A phenylalanine on one strand of the target, close to a helix lined with leucine, alanine and isoleucine, makes a greasy landmark for a binder to cover. The target is RelE, a bacterial toxin that cuts messenger RNA on the ribosome. The binder is a nanobody, a single antibody domain that reaches its target mainly through three loops, CDR1 to CDR3.

Target, RelE: MRIFATTAYERAIRKLITDVAREEMESTIAAKPDGSLRIPGTGGIRKLRWAGSGRGKRGGIRVIYYYSATLDSVYMLTAYAKADRDDLTPTDKRVLSRLVAAIKKGGAEG
Starting nanobody: QVQLVESGGGLVQAGGSLRLSCAASGSISGADRVGWYRQAPGKQRELVAAIYPGGITIYADSVKGRFTLSRDNAKNTVYLQMNSLKPEDTAVYYCNVLRGGNYWGQGTQVTVSS

Backbone model:
């Protein structure tokens, strides 16, 4: 299982939880990458609710990722605090869905 | 229908820098992926860095913090700034554009000596 991270995710997650909590959360996803519900209309993007880290983020965080069984890979797309926003905007969903579609079209073929 | 021409490769000592350029024959501003892959002798082609819609970028772990991907849409050009180069970065570097089709350049050799 490979885990990839976008630059947007790296910036967001660092502000939301500790490094120890991040490692625990990413390991949880890697153990059951298909365990989180899909966001409808996104080509397979999933949302994980993560309760917290001890950083005082009320309502926990939401972690947005894509899992490819074919590539045996998880792509960490973005994250946010529940206190800061309720959901992805339609524009966010459109952008992330295009990213996922591009990932599905591979990059290892020559 | 998109032709890609890489340049900027060469021989450089470890710790050095190179800047790769990729000139595209058509617009790249609507592309679904623009970036760089590399292939070392005896290895499979691998992602180095790519820009996706919304400016979302992915870097390979091995190049994070050392390489910076950018583009100039007005010039239809993609750049890879490679700093703190290591012998392990030695490879043929390929420009890639996904825009309707999946287009590849012919590659440019980067050789990093110790």
């Amino acid at each position: 299982m490979r885990i990839f991270a976008t630059t947007a995710y790296e910036r967001a997650i660092r502000k939301l939880i500790t490094d120890v909590a991040r490692e625990e959360m990413e390991s949880t996803i890697a153990a059951k990458p298909d365990g989180s519900l899909r966001i409808p209309g996104t080509g397979g993007i999933r949302k994980l609710r993560w309760a917290g880290s001890g950083r005082g983020k009320r309502g926990g965080i939401r972690v947005i990722y894509y899992y490819s069984a074919t590539l045996d890979s998880v792509y960490m797309l973005t994250a946010y605090a529940k206190a800061d926003r309720d959901d992805l905007t339609p524009t966010d969903k459109r952008v992330l869905s295009r990213l996922v579609a591009a990932i599905k079209k591979g990059g290892a073929e020559g | 229908q998109v032709q890609l021409v890489e340049s900027g490769g060469g021989l450089v000592q470890a710790g050095g820098s190179l800047r790769l350029s990729c000139a595209a024959s058509g617009s790249i501003s609507g592309a679904d992926r623009v970036g760089w892959y590399r292939q070392a002798p005896g290895k499979q082609r691998e992602l180095v860095a790519a820009i996706y819609p919304g400016g979302i970028t992915i870097y390979a772990d091995s190049v994070k913090g050392r390489f910076t991907l950018s583009r100039d849409n007005a010039k239809n050009t993609v750049y890879l700034q490679m700093n703190s180069l290591k012998p392990e970065d030695t490879a043929v570097y390929y420009c890639n554009v996904l825009r309707g089709g999946n287009y590849w350049g012919q590659g440019t050799q980067v050789t990093v000596s110790s």

Residues are numbered sequentially along each chain, so the nanobody numbers do not follow an antibody scheme. The landmark is the target's F4. Around it lie T6 and T7 on the same stretch of chain, the helix carrying V95, L99, A102 and I103, and a tail with K105, G106 and E109.

In the starting model, CDR2 covers much of this surface: Y52 packs on L99, A102 and I103, while I56 and I58 reach T6. In CDR1, D32 forms a salt bridge with the target's R98, and R33 hydrogen-bonds to the target's backbone. L98 in CDR3 packs on K105.

The structures are computed, and every effect on binding described here is likewise a model's prediction, not a laboratory measurement.

Each mutant below starts from the best design so far. Try to guess each result before reading the answer.

## Mutant 1: P53→L

Q: P53 sits in CDR2 and packs on the target's R98. What happens when L, also nonpolar but more flexible, takes its place?

A: The mutant is predicted to bind much worse, so the starting design stays the best design so far. The model finds no reliable placement for the mutant, so there are no new contacts to read. Both residues are nonpolar, and the contacts do not explain the size of the drop.

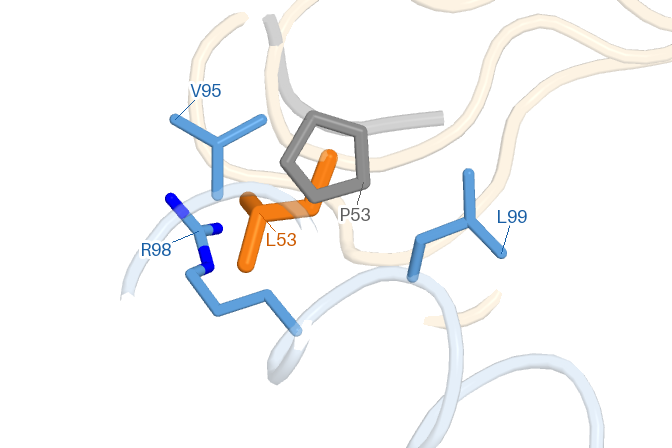
Close-up of P53→L, with the variant laid onto the earlier design's pose: old side chain gray, new one orange, and target residues V95, R98 and L99 blue. Here and below, any dashes link polar atoms that lie close in one sampled model; the discussion ignores those that don't recur across predictions.

## Mutant 2: Y52→E

Q: Y52, in CDR2, lies against the target's L99, A102 and I103. Can a negatively charged E work there?

A: This is a much poorer predicted binder, and the starting design is kept. The nanobody settles in a different pose, where E52 hydrogen-bonds to Y66, S68 and T70, packs on S68 and T70, and forms a salt bridge with K104. The likely reason is that a charged side chain is poorly suited to the nonpolar patch Y52 covered.

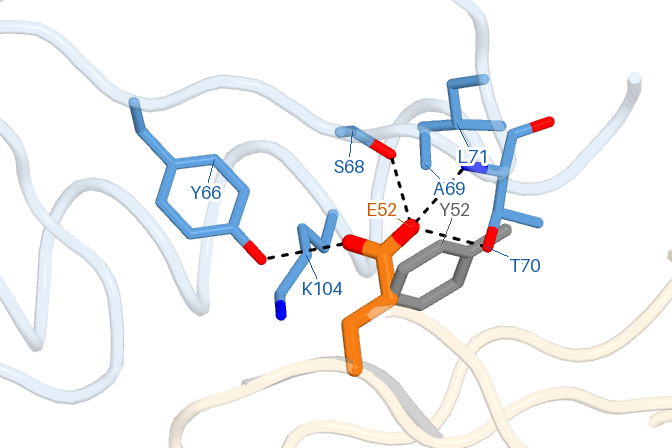
Close-up of Y52→E, with the old binder laid onto the new pose, showing target residues Y66, S68, A69, T70, L71 and K104.

## Mutant 3: I58→G

Q: I58, near the end of CDR2, packs on the target's F4 and T6. G has no side chain to pack with. What does the interface gain or lose?

A: The swap is predicted to stabilize the complex, and the mutant becomes the best design so far. G58 only grazes F4, A5, T6 and T7, but its neighbors do more: Y52 now also packs on F4, and I56 on V95. Probably the smaller residue leaves room for these larger side chains to settle against the target.

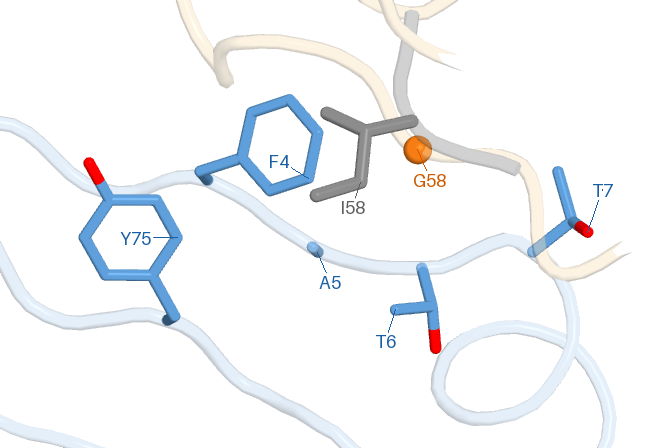
Close-up of I58→G with target residues F4, A5, T6, T7 and Y75.

## Mutant 4: G54→A, G100→D and N102→S

Q: G54 in CDR2 and G100 in CDR3 have no steady contact with the target. N102, also in CDR3, just brushes K105, G106 and E109. What do these three swaps do together?

A: Together they are predicted to destabilize the complex strongly, so the I58→G design is kept. A54 and D100 still make no steady contact, while S102 gains a hydrogen bond to E109. That new bond does not explain the loss, and this mutant alone cannot show which swap is responsible.

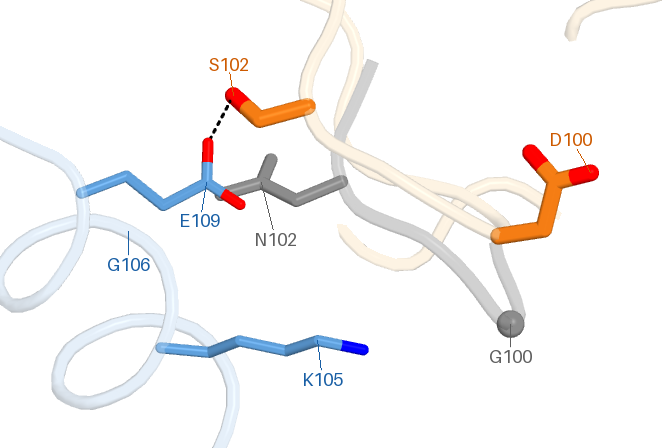
Close-up of N102→S and G100→D with target residues K105, G106 and E109.

## Mutant 5: N102→S

Q: Now N102→S is made alone. N102 has only light contact with the target's K105, G106 and E109, and S is smaller but still polar. Is it a safe swap?

A: The mutant is predicted to bind much worse, and the best design so far does not change. No dependable pose emerges, so S102 has no contacts to report. This single swap is enough to cause a large predicted loss, but N102's light contacts do not explain why.

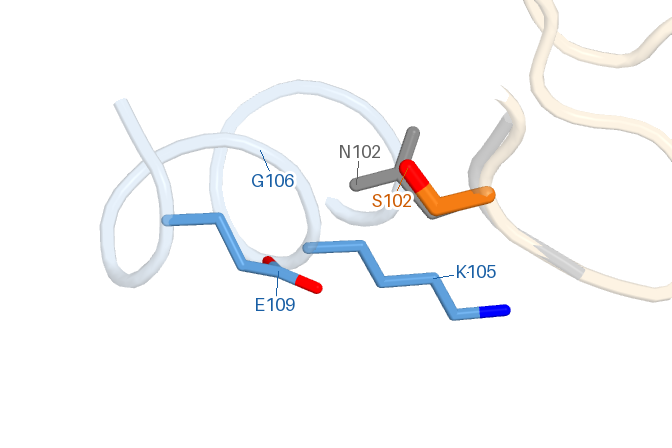
Close-up of N102→S, with the variant laid onto the earlier design's pose, showing target residues K105, G106 and E109.

## Mutant 6: Y52→T

Q: In the best design so far, Y52 packs on F4, L99, A102 and I103 of the target. Can the much smaller T hold that place?

A: No: it is a far poorer predicted binder, and the I58→G design stays in front. The model does not settle on a trustworthy pose. T is small and has no aromatic ring, so it probably cannot cover the nonpolar surface that Y52 spans.

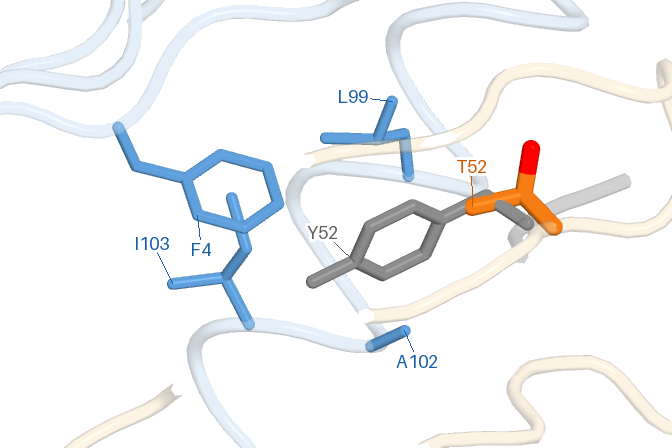
Close-up of Y52→T, with the variant laid onto the earlier design's pose, showing target residues F4, L99, A102 and I103.

## Mutant 7: Y52→W

Q: If position 52 has a large aromatic residue, does a still larger one help? Y52 touches F4, L99, A102 and I103, and W offers a broader ring system.

A: The mutant is predicted to bind worse, though the drop is smaller than with E or T. The best design so far is unchanged. W52 keeps F4 and L99 but loses its packing on A102 and I103, so its bulk probably fits this spot less well.

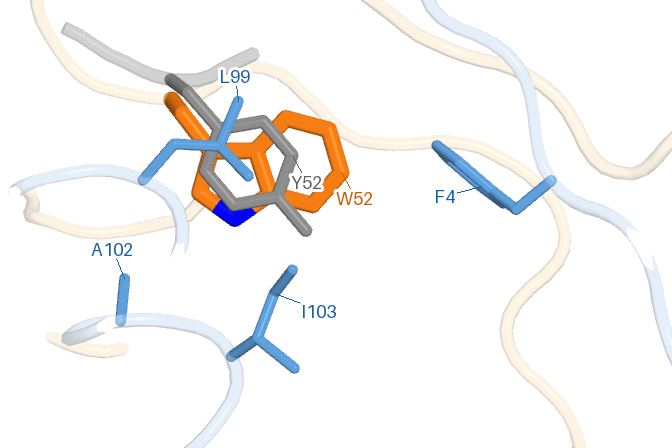
Close-up of Y52→W with target residues F4, L99, A102 and I103.

## Mutant 8: Y52→F

Q: F keeps the ring of Y52 but drops its hydroxyl group. With F4, L99, A102 and I103 as neighbors, does that matter?

A: It is a better predicted binder and becomes the best design so far, now carrying I58→G and Y52→F. F52 packs on the same four target residues. A likely reason is that a fully nonpolar ring suits these mostly nonpolar neighbors, where the hydroxyl had no hydrogen bond to the target.

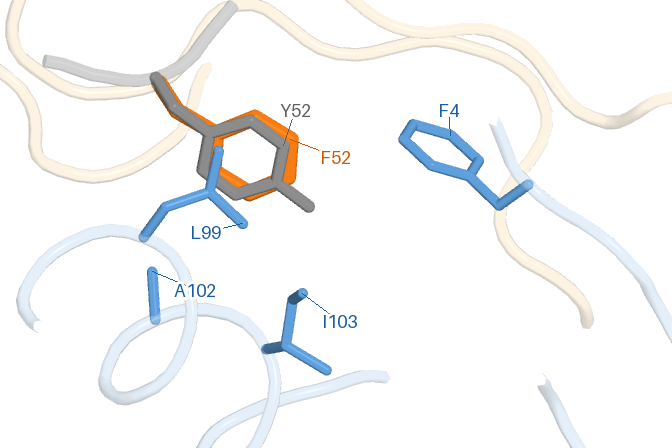
Close-up of Y52→F with target residues F4, L99, A102 and I103.

## Mutant 9: Y59→M

Q: Y59, at the end of CDR2, packs on the target's T7, and its backbone hydrogen-bonds with the backbone of A5. M is nonpolar and flexible. Can it stand in?

A: The complex is predicted to be much less stable, so the swap is dropped. M59 keeps the backbone bond with A5 but no longer packs on T7, and I56 loses its packing on V95 and L99. The missing aromatic ring probably matters here.

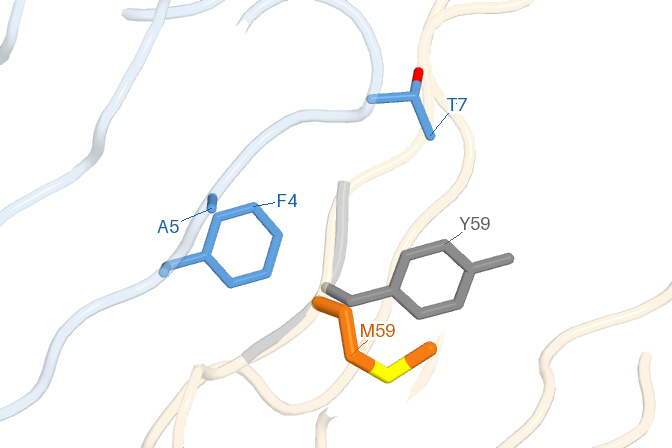
Close-up of Y59→M with target residues F4, A5 and T7.

## Mutant 10: P53→L, I56→W and L98→Y

Q: Three swaps arrive together. In CDR2, P53 packs on R98, and I56 on T6, V95 and L99. In CDR3, L98 packs on A102 and K105. Do the new side chains work as a group?

A: The trio is predicted to bind better and becomes the best design so far, joining I58→G and Y52→F. W56 keeps all its old contacts and adds A8 and L96. Y98 packs on K105 and G106, while L53 has no steady contact. Elsewhere, D32 gives up its salt bridge with R98 and packs on K105, R33 hydrogen-bonds to the backbone of I103, and W104 packs on G110. The larger aromatic surface of W56 may help, but no single swap can be given the credit.

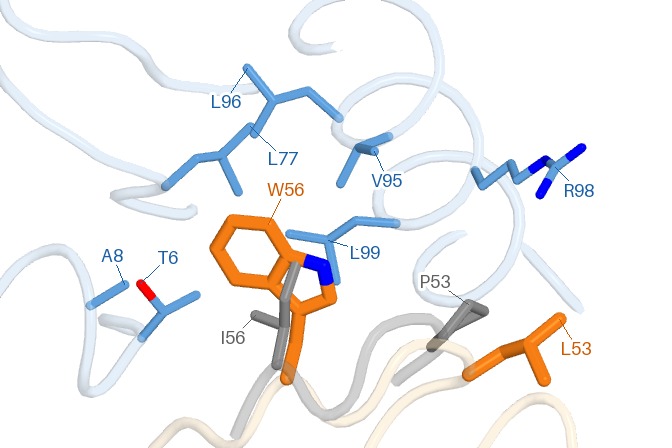
Close-up of I56→W and P53→L with target residues T6, A8, L77, V95, L96, R98 and L99.

## Mutant 11: F52→L, T57→K and Y98→D

Q: F52 packs on F4, L99, A102 and I103. T57, also in CDR2, packs on T7 and shares a backbone hydrogen bond with it. Y98 packs on K105 and G106. What if all three change?

A: The result is a much poorer predicted binder, and the best design so far stands. No reliable pose remains to compare. Losing the ring at position 52 may contribute, but the three effects cannot be separated.

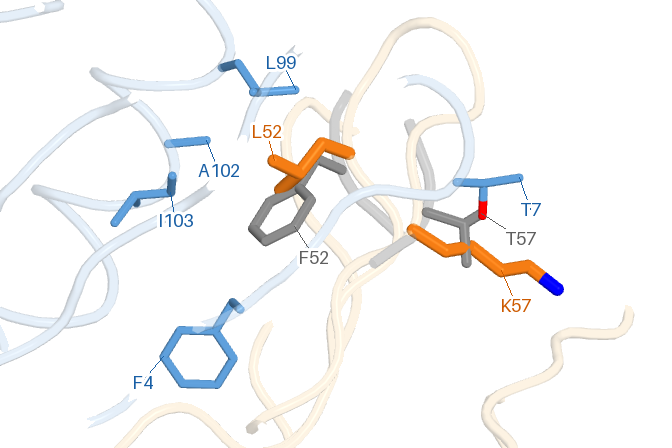
Close-up of F52→L and T57→K with target residues F4, T7, L99, A102 and I103.

## Mutant 12: R33→K, F52→Y and Y98→R

Q: R33, in CDR1, hydrogen-bonds to the backbone of A102, I103, K105 and G110. F52 covers F4, L99, A102 and I103, and Y98 packs on K105 and G106. Do K, Y and R preserve this?

A: They are predicted to bind much worse as a set, so none is carried forward. The model again gives no pose worth interpreting. R98 would bring a positive charge toward the target's positive K105, a plausible source of repulsion, but the blame cannot be divided among the three.

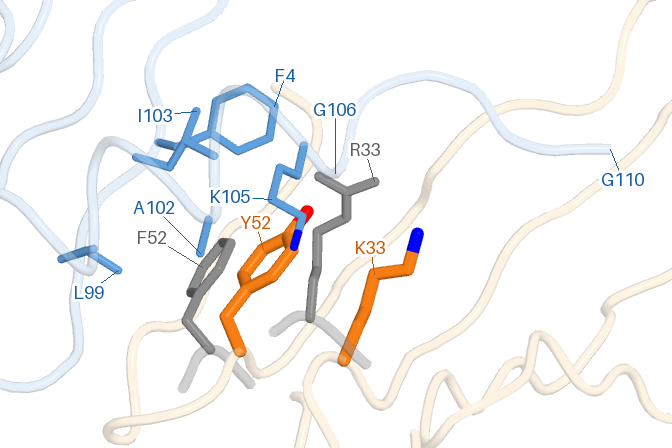
Close-up of F52→Y and R33→K with target residues F4, L99, A102, I103, K105, G106 and G110.

## Mutant 13: F52→Y

Q: This swap restores the starting residue at position 52, now among different neighbors. F52 packs on F4, L99, A102 and I103. Does the hydroxyl group still matter?

A: Yes, according to the model: the complex is strongly destabilized, and F52 stays. Y52 packs on the same four residues, but contacts elsewhere disappear: R33's bond to the backbone of I103, Q44's backbone bond to R2, and E46's salt bridge with R2. The added polar group probably suits this nonpolar patch less well, though the size of the drop is hard to explain.

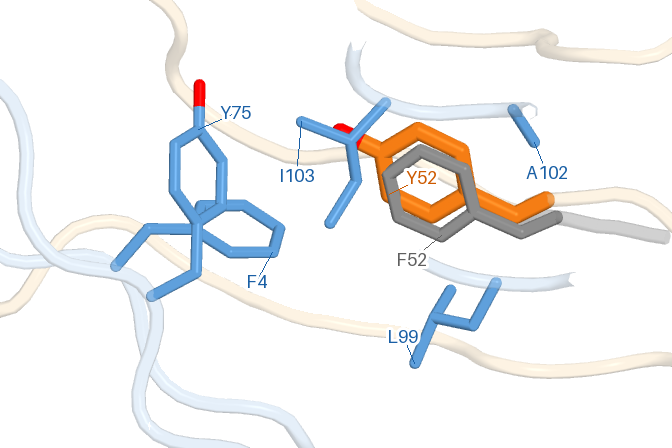
Close-up of F52→Y with target residues F4, Y75, L99, A102 and I103.

## Mutant 14: G58→R

Q: G58 barely meets the target's F4, A5, T6 and T7. Could a long, positively charged R make better use of the space?

A: The mutant is predicted to bind worse, and G58 is kept. R58 does pack on F4, but the whole nanobody takes a different pose. A large, charged side chain probably does not fit where the small G lets the loop sit close.

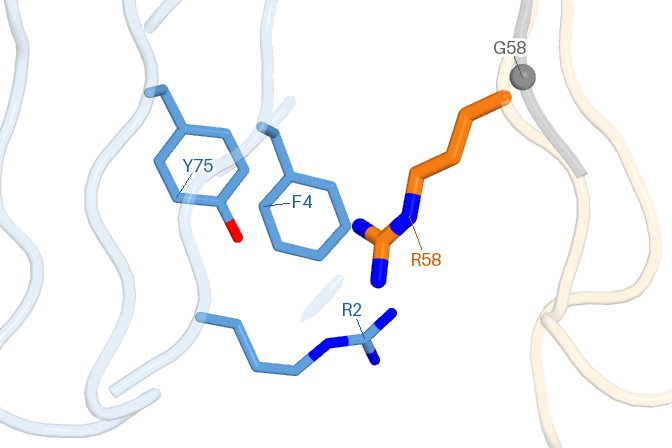
Close-up of G58→R, with the old binder laid onto the new pose, showing target residues R2, F4 and Y75.

## Mutant 15: T57→S

Q: T57 packs on the target's T7 and bonds with it backbone to backbone. S is slightly smaller but also carries a hydroxyl. Is the difference felt?

A: Hardly: the two designs are predicted to bind about equally well, and T57 stays in the best design so far. S57 keeps the backbone bond and replaces the packing with a side-chain hydrogen bond to T7. N102 loses its hydrogen bond to E109. The similar size and polarity of S and T probably explain the small effect.

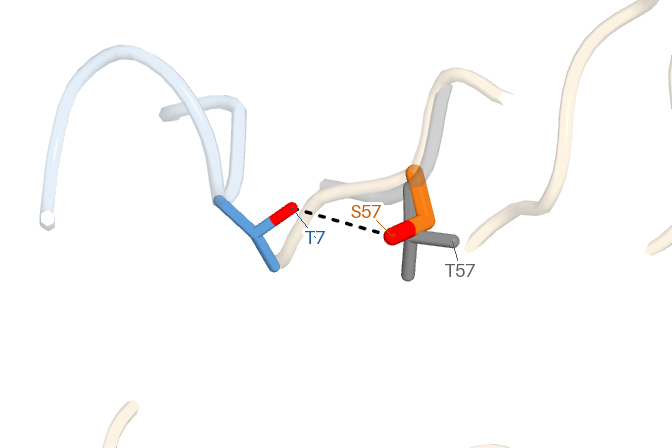
Close-up of T57→S with target residue T7.

## Mutant 16: F52→Y, W56→I and Y98→L

Q: These swaps bring back three starting residues. F52 packs on F4, L99, A102 and I103; W56 on T6, A8, V95, L96 and L99; and Y98 on K105 and G106. How does the older set do now?

A: It is a far poorer predicted binder, and the best design so far holds. The pose cannot be trusted, so no new contacts can be described. F52→Y alone already causes a large predicted loss, so this result does not show how much the other two swaps add.

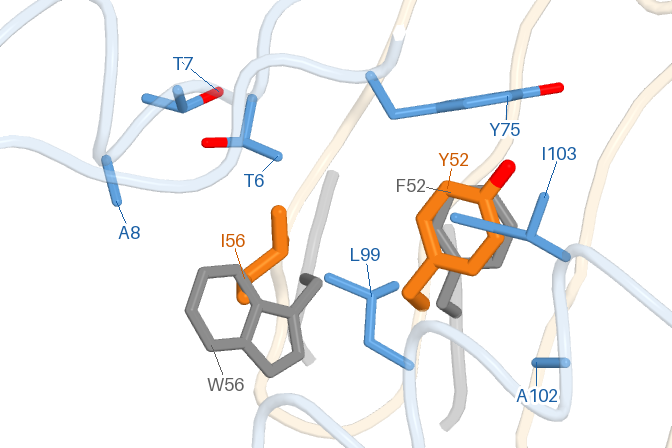
Close-up of W56→I and F52→Y with target residues T6, T7, A8, Y75, L99, A102 and I103.

## Mutant 17: T57→D, Y59→A and N102→R

Q: T57 and Y59 both pack on T7, and each shares a backbone hydrogen bond with the target, T57 with T7 and Y59 with A5. N102 hydrogen-bonds to E109. What do D, A and R change?

A: The trio is predicted to bind worse and is set aside. D57 keeps its backbone bond and adds a hydrogen bond to T7. A59 keeps only its bond with A5, and R102 bonds to the backbone of G107 instead of to E109. R33 packs on G106 but loses its bonds to the backbone of A102 and K105, and W104 no longer packs on G110. A59 is probably too small to cover T7, though the swaps cannot be judged separately.

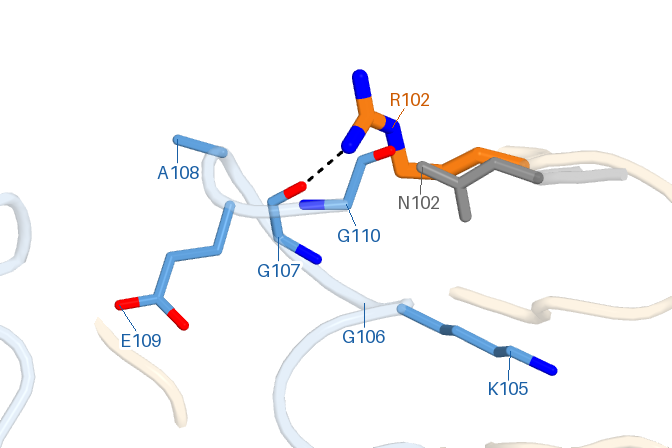
Close-up of N102→R with target residues K105, G106, G107, A108, E109 and G110.

## Mutant 18: A50→L, T57→H and Y98→Q

Q: A50, at the start of CDR2, only grazes F4. T57 packs on T7 and shares a backbone bond with it, and Y98 packs on K105 and G106. Do L, H and Q improve on them?

A: They are predicted to destabilize the complex strongly, so the best design so far is unchanged. L50 gains packing on F4, and H57 keeps both of T57's contacts. Q98 keeps K105 but loses G106, D32 stops packing on K105, and R33 loses its bonds to the backbone of I103 and K105. D61 also comes near E10, which has the same charge. The missing ring at position 98 may be part of the reason, but the trio hides each swap's share.

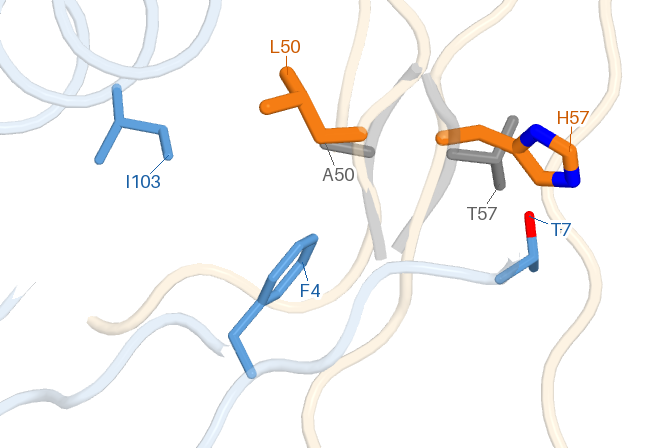
Close-up of T57→H and A50→L with target residues F4, T7 and I103.

## The overall best design

The overall best is the design from mutant 10, which carries Y52→F, P53→L, I56→W, I58→G and L98→Y. It is predicted to bind much better than the starting nanobody.

Best nanobody: QVQLVESGGGLVQAGGSLRLSCAASGSISGADRVGWYRQAPGKQRELVAAIFLGGWTGYADSVKGRFTLSRDNAKNTVYLQMNSLKPEDTAVYYCNVYRGGNYWGQGTQVTVSS

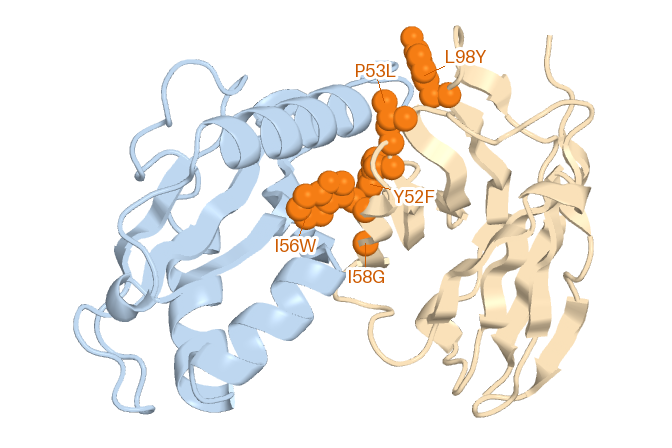
The whole complex, with the target pale blue, the binder pale orange, and the side chains that differ from the start shown as orange spheres.

## What this target wants from a binder

The predictions favor a nonpolar, aromatic center. At position 52, F does best against F4, L99, A102 and I103. Y and W are predicted to be poorer, T and E much poorer, and L fails in a group. At position 56, a large aromatic W covers T6, A8, V95, L96 and L99, though it was never tested alone. Beside it, position 58 favors G: both I and R are predicted to be worse.

Next to T7, the predictions favor Y at position 59. M fails alone, and A appears only in a poorer group. Position 57 accepts T or S about equally, and its backbone bond with T7 survives in every pose that can be read.

Around the tail, R33 reaches the target's backbone, D32 pairs with the positive K105, and Y98 packs on K105 and G106. Replacements at 33 and 98 were tried only in groups, so their separate value is uncertain. N102 is best left alone: S is much worse there, for reasons the contacts do not show. At the edges, E46 pairs with R2 and K64 with E10.

The predictions advise against charged or small polar side chains at position 52, bulk at position 58, and losing the ring at position 59. They also caution against judging a swap by its own contacts alone: F52→Y keeps all of its packing and is still predicted to bind much worse.